Biochemist: The most distinctive feature of this site is a tryptophan on a loop of the target, a YdhG-like domain-containing protein from Flavobacteriia. The binder is a minibinder of 78 residues. All structures and binding effects discussed here come from a prediction model; none was measured in a laboratory.

Target: MANPKARNTVEYISFSPKWESHFNAIHKVLQNTELEETIKWGAPCYTFKGKNLIGMVGFKNHCAVWFHKGALLKDDNDILINAQPGKTQMLRQIRYTENETVDTQLLENYISETIENEKG

Starting binder: METEVERYIRRLKEIIEKRRAEDSSEENEKNLSSAEYVIEALEEALRKVSIEEISDTAYFLLDLAAQYLDEDDFFSSQ

Here is the predicted structure of the unmutated complex.
Amino acid sequence: MANPKARNTVEYISFSPKWESHFNAIHKVLQNTELEETIKWGAPCYTFKGKNLIGMVGFKNHCAVWFHKGALLKDDNDILINAQPGKTQMLRQIRYTENETVDTQLLENYISETIENEKG
Amino acid sequence: METEVERYIRRLKEIIEKRRAEDSSEENEKNLSSAEYVIEALEEALRKVSIEEISDTAYFLLDLAAQYLDEDDFFSSQ
Repeated sequence: MANPKARNTVEYISFSPKWESHFNAIHKVLQNTELEETIKWGAPCYTFKGKNLIGMVGFKNHCAVWFHKGALLKDDNDILINAQPGKTQMLRQIRYTENETVDTQLLENYISETIENEKG
Repeated sequence: METEVERYIRRLKEIIEKRRAEDSSEENEKNLSSAEYVIEALEEALRKVSIEEISDTAYFLLDLAAQYLDEDDFFSSQ
């Protein structure tokens, strides 16, 4: 959900009890990176050098980690989704249903790759 | 003439209006309100800069709004 009143990721998570365990796992991985945490458009956004790189959002039937430059990822595990094929060039996401657990090592590998791509 | 981004905004608003009339549940209203918030943020940004200057951000916000509405592959539908 969008929560325009959330001031930080921890506060956003507290308003999203359905996804709390997923978000805690995702946030923990992201906290160990050099990305800057902020809230944009009512949800957590993680930036590198002022540019949006990763987002975390809860929806009705899944939550997602958004990769703003996800097209540049190798995705050897074939888990990235493009929700709007043919229109969004770079946007990719990993989705988790309520019954799925976050594979934090896999997520860490994808996040590390997208950060290294930004360093060039 | 209406731009592509403006057309998608109008279509998303039409979906929101229809669903709000069809379903009064709190869960539905939270989803609709989330989509509206994102659309309004996009509209505010477009008043300040051209679509060409923010096109990646515009399509991200449209995709986010569509996801709140459970609309995958939204842009290929008419």

Biochemist: That tryptophan is the target's W41, and the binder's Y37, T57, F60 and L61 pack against it. Every mutation is in the binder, and a variant replaces the running best only if it scores higher. First, D70G with D72K, in the loop after helix 3. D70 just reaches the target's N61, and D72 forms a salt bridge with R95. What happens?

Structural biologist: Binding is predicted to stay about level, so the starting design remains the running best. Neither G70 nor K72 keeps a steady contact. The model seems to give that salt bridge little weight, at least in this pair.

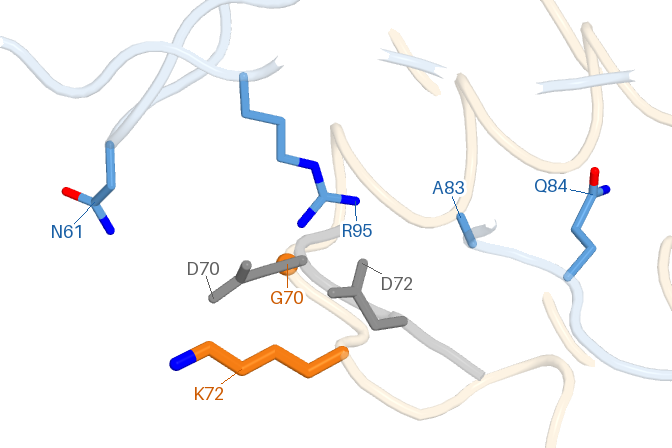
D70G and D72K near target residues N61, A83, Q84 and R95, with the old side chains gray, the new ones orange and the target's residues blue. Here and below, any dashes link polar atoms that lie close in one sampled model; the text follows the consensus of the predictions, so the two can differ.

Biochemist: Next, S34T and Q67E. S34, on helix 2, packs on the target's A2 and hydrogen-bonds to its backbone. Q67, on helix 3, packs on F59 and W66 and hydrogen-bonds to R95.

Structural biologist: This variant scores below the running best, which stays. E67 keeps its packing, gains a salt bridge with R95 and hydrogen-bonds to H62 and Q93. T34, however, hardly meets A2, and Y68 loses its hydrogen bond there. The extra bulk of threonine may fit poorly, outweighing the new charge pair.

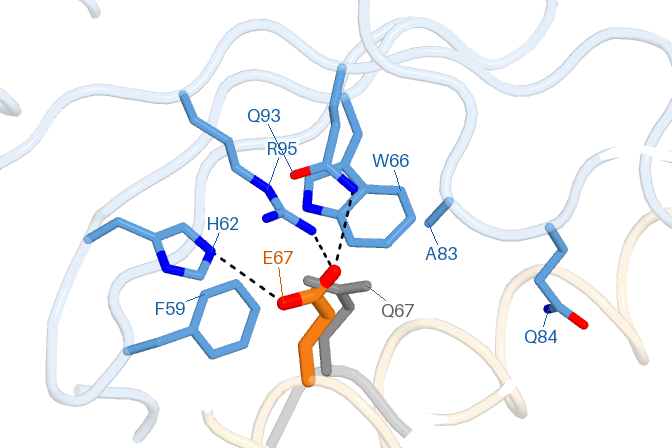
Q67E beside target residues F59, H62, W66, Q93 and R95.

Biochemist: Now K30M, D63W, E71R and F75L. K30 packs on the target's M1. D63 packs on W66 and Q84 and hydrogen-bonds to Q84, E71 offers Q84 a backbone hydrogen bond, and F75 packs on Q84 and K87.

Structural biologist: It is predicted to impair binding badly, so nothing carries forward. M30 still covers M1, but R71 finds no steady partner and L75 loses K87. W63 packs on F59, A83, Q84 and Q93, while its neighbor Q67 loses W66. A bulky tryptophan in place of a small acid probably crowds this patch.

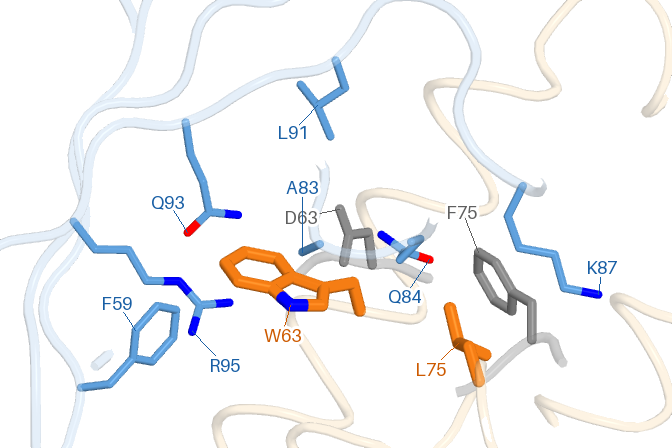
D63W and F75L near target residues F59, A83, Q84, K87 and Q93.

Biochemist: Consider Y37F, A66L, D70Y and D72M. Y37 packs on the target's P4 and W41, A66 skims Q84, D70 skims N61, and D72 pairs with R95.

Structural biologist: The score falls below the running best, which is unchanged. F37 keeps both partners and Y70 packs on N61, but L66 has no steady contact and M72 only grazes H62, A83 and R95. The contacts don't single out a cause; losing the D72 salt bridge is a weak explanation, since D72K cost nothing alongside D70G.

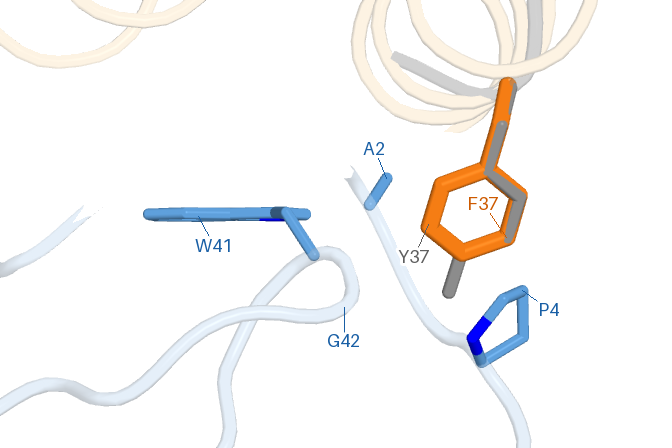
Y37F beside target residues P4 and W41.

Biochemist: What about D63G, L64I, Y68F and F75L? D63 and F75 have the contacts already described. L64 packs on the target's V57 and F59. Y68 packs on M1, A2, V57 and F59, and its side chain hydrogen-bonds to the backbone of M1 and A2.

Structural biologist: Predicted binding is impaired, and the running best holds. I64 packs on F59 and W66, and L75 keeps Q84 and K87. F68 retains its packing but has no hydroxyl for those hydrogen bonds, while G63 scarcely touches Q84. Those lost polar contacts are likely contributors.

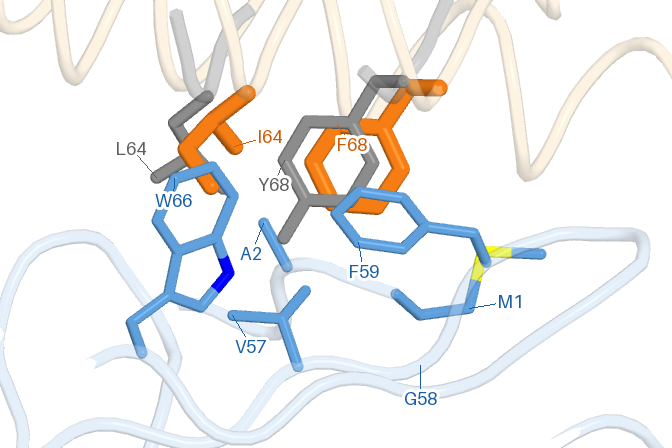
Y68F and L64I near target residues M1, A2, V57, F59 and W66.

Biochemist: Then Y37W, T57Y, L61V and D73R. The first three positions all pack on W41; Y37 also covers P4. D73 makes backbone hydrogen bonds to A83 and Q84.

Structural biologist: This one also scores below the running best, so it is dropped. W37 trades P4 for G42 while keeping W41, and Y57 adds a hydrogen bond to W41. But V61 barely reaches that tryptophan, and R73 loses its backbone bonds. The smaller valine probably leaves W41 less well covered.

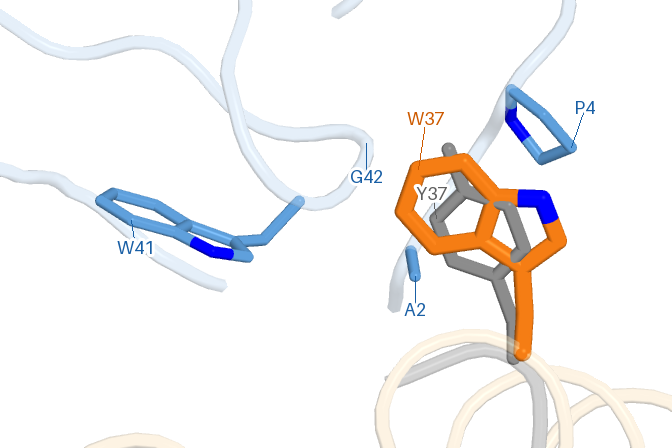
Y37W near target residues P4, W41 and G42.

Biochemist: Try Y8E with F75Q. Y8, on helix 1, brushes the target's K87; F75 packs on Q84 and K87.

Structural biologist: The variant is predicted to bind less well, and the running best remains. Neither E8 nor Q75 makes a steady contact, though Y59 now packs on T88. Replacing an aromatic ring with a polar amide at 75 plausibly costs hydrophobic packing.

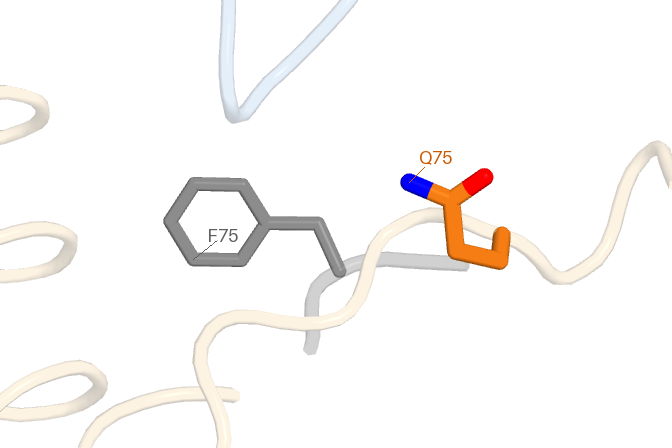
F75Q with the old binder laid onto the new pose, where no target residue is close enough to be drawn.

Biochemist: F60T and Y68I come next. F60 sits on the target's W41, W66, H68 and L91; Y68 has the packing and hydrogen bonds described earlier.

Structural biologist: Another score below the running best, so both residues revert. T60 keeps W41 and W66 but loses H68 and L91. I68 holds only F59, without the hydrogen bonds. Two aromatic side chains have given way to smaller ones that cover less of the target, which probably explains the drop.

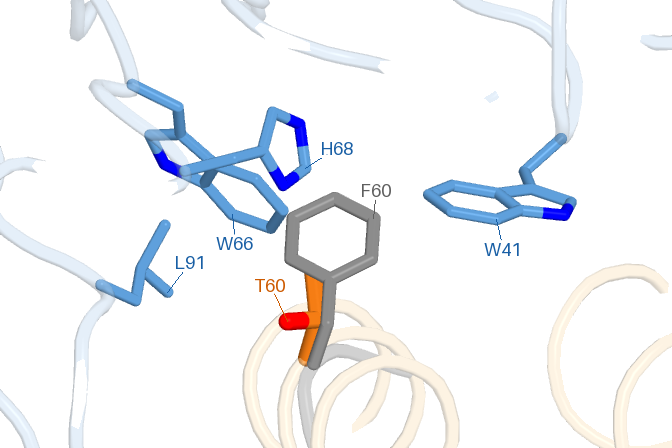
F60T beside target residues W41, W66, H68 and L91.

Biochemist: Now a charged set: E27R, D70E, E71D and F74H. E27 grazes the target's K60, D70 grazes N61, and E71 and F74 each make a backbone hydrogen bond to Q84.

Structural biologist: Binding is predicted to weaken, leaving the running best in place. E70 forms a salt bridge with K60, yet R27 packs on the same lysine with like charge. D71 and H74 lose their contacts with Q84. Repulsion at K60 is one likely penalty.

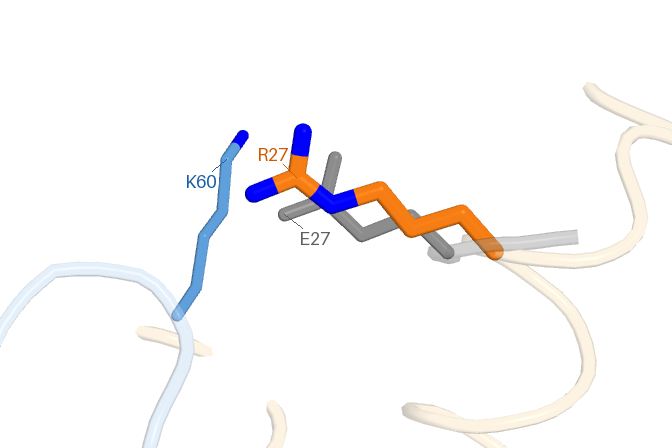
E27R beside target residue K60.

Biochemist: What do L61T and L64V do? L61 packs on W41, L64 on V57 and F59.

Structural biologist: The score drops far below the running best, which stands. T61 and V64 nominally keep their partners, but the whole pose shifts: S34 loses A2 and N31 loses M1, while T57 gains a hydrogen bond to the target's N52. Trimming two leucines likely weakens the hydrophobic packing that holds helix 3 in place.

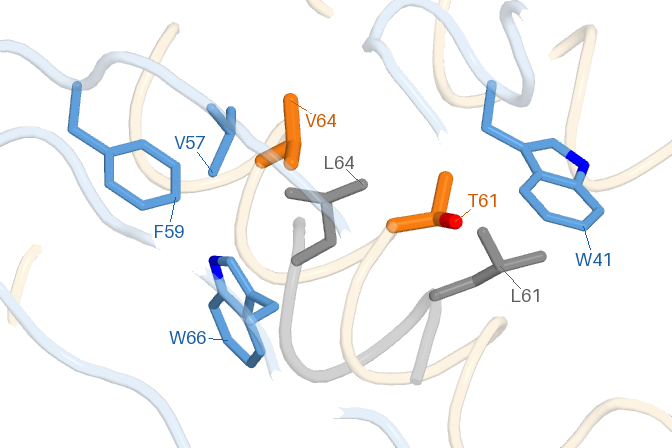
L64V and L61T near target residues W41, V57, F59 and W66.

Biochemist: And L61M with Q67N? L61 covers W41; Q67 packs on F59 and W66 and hydrogen-bonds to R95.

Structural biologist: Again a large predicted loss, and no change of running best. M61 stays on W41, but N67 keeps only F59. Asparagine's shorter side chain probably cannot span to W66 and R95.

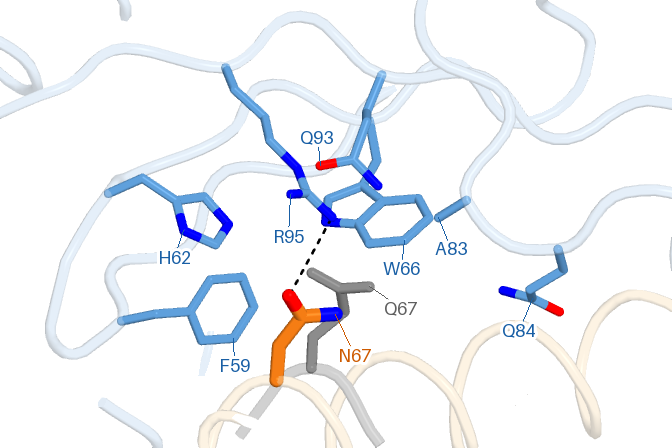
Q67N near target residues F59, H62, W66, Q93 and R95.

Biochemist: L61M also appears with E27Y, where E27 only grazes K60.

Structural biologist: This variant falls far below the running best too, so it goes no further. Y27 packs on M1 and K60, and M61 remains on W41. The contacts look richer and don't explain the result. M61 is common to both poor variants, which is suspicious but not proof.

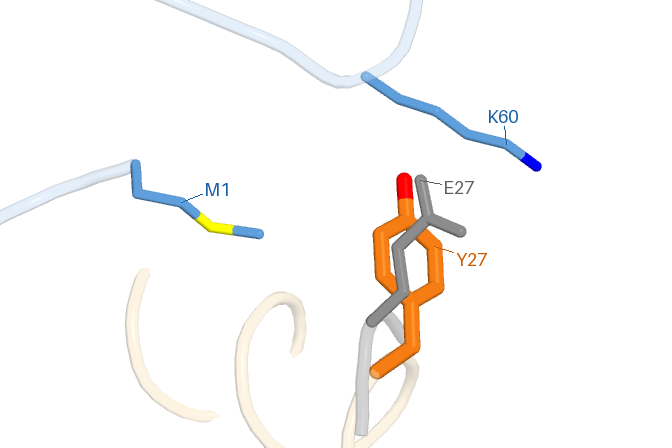
E27Y beside target residues M1 and K60.

Biochemist: Next, E4V, A41D, F60I and F75V. E4 forms a salt bridge with K87, the binder's own A41 skims the target's W41, and F60 and F75 pack as before.

Structural biologist: Predicted binding is much worse, and the running best survives. The pose shifts. V4 loses the salt bridge, D41 packs on W41, I60 keeps W66 and L91 but not W41 or H68, and V75 keeps only Q84. Lost charge pairing and lost aromatic surface may both contribute.

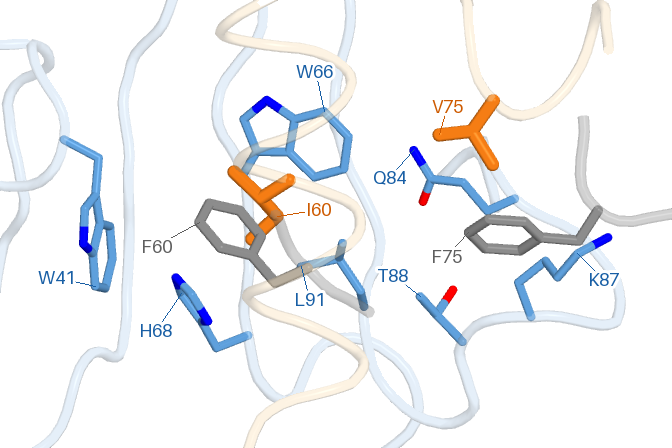
F60I and F75V near target residues W41, W66, H68, Q84, K87 and L91.

Biochemist: On helix 2, take E29R with N31F. E29 touches nothing steadily; N31 packs on the target's M1.

Structural biologist: This pair is predicted to improve binding and becomes the running best. R29 still has no steady contact, while F31 packs on M1, F59 and K60. The larger aromatic side chain likely buries more hydrophobic surface, though R29's share isn't isolated.

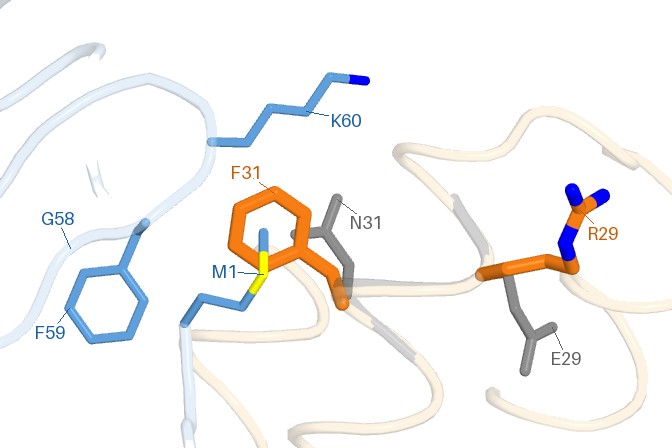
N31F and E29R near target residues M1, F59 and K60.

Biochemist: Onto that design go Y37F, S55R, D56E and F60Y. Y37 packs on P4 and W41, F60 on W41, W66, H68 and L91; S55 and D56 have no steady contact.

Structural biologist: It scores above the running best and takes its place. F37 and Y60 keep all their partners, R55 lightly touches T88, and E56 lightly touches Q89 and M90. Elsewhere, Y8 gains a hydrogen bond to K87 and Y59 a backbone one to Q84, while Q67 loses R95. The contacts don't show which mutation matters most.

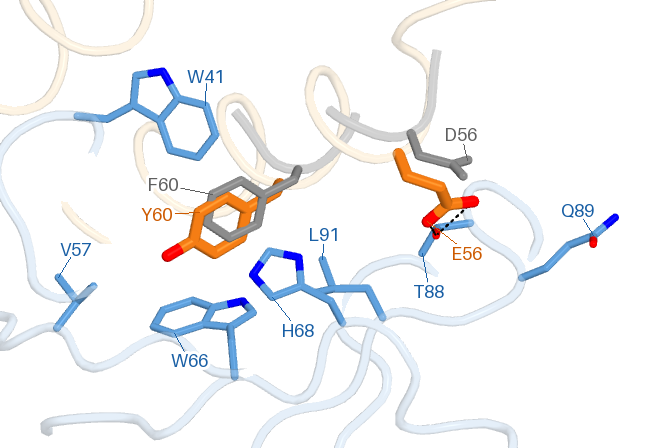
F60Y and D56E near target residues W41, W66, H68, Q89 and L91.

Biochemist: From there, Y8G, K30R, E56D and Q67E. Y8 hydrogen-bonds to K87, K30 packs on M1, and E56 brushes Q89 and M90. Q67 packs on F59 and W66 and now hydrogen-bonds to H62 and Q93.

Structural biologist: Binding is predicted to be impaired, so these four are not kept. R30 still covers M1, and E67 regains R95 through a salt bridge. But G8 and D56 touch nothing steadily, and Y59 loses Q84. Glycine has no side chain to reach K87, a probable part of the cost.

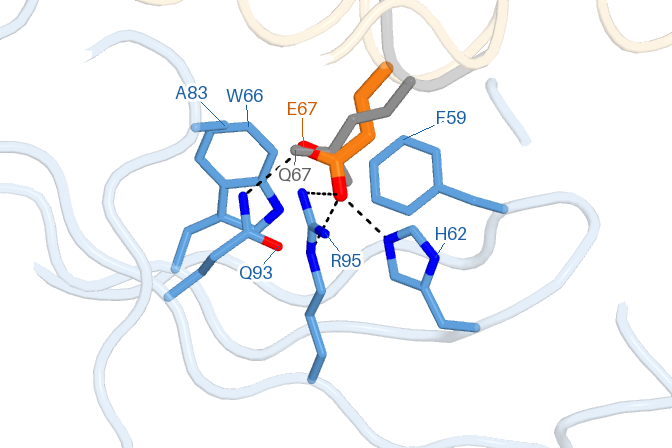
Q67E near target residues F59, H62, W66, Q93 and R95.

Biochemist: Which design stands at the end?

Structural biologist: The one carrying E29R, N31F, Y37F, S55R, D56E and F60Y, predicted to bind better than the start.

Final binder: METEVERYIRRLKEIIEKRRAEDSSEENRKFLSSAEFVIEALEEALRKVSIEEIRETAYYLLDLAAQYLDEDDFFSSQ

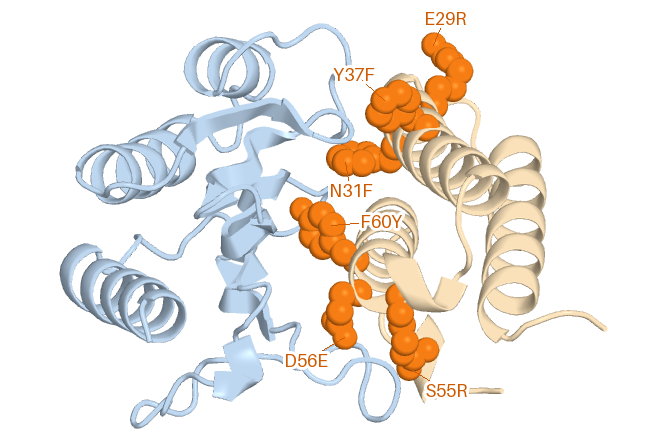
The whole final complex, with the target pale blue, the binder pale orange and the side chains that differ from the start as orange spheres.

Biochemist: So what does this target want from a binder?

Structural biologist: The predictions favor a greasy, aromatic face on helices 2 and 3. Position 60 wants a large aromatic, F or Y, across W41, W66, H68 and L91; T and I both came in lower-scoring sets. Position 37 suits F or Y against P4 and W41, and F31 is favored over M1, F59 and K60. Leucine looks best at 61 and 64, since every substitute tried scored lower, though always in company.

Biochemist: And the polar positions?

Structural biologist: Keep S34 and Y68, whose side chains can hydrogen-bond to the backbone at the target's N-terminus. Keep Q67 as well: N loses reach, and E scored lower twice despite its salt bridge with R95. E4 and Y8 serve K87, and D63 suits its patch better than W or G did. F75 is worth keeping near Q84. Avoid placing positive charge at 27, beside K60, and avoid trimming the hydrophobic side chains on helix 3. Most of these mutations were tested in groups, so each lesson is a leaning of the model, and real binding remains unknown.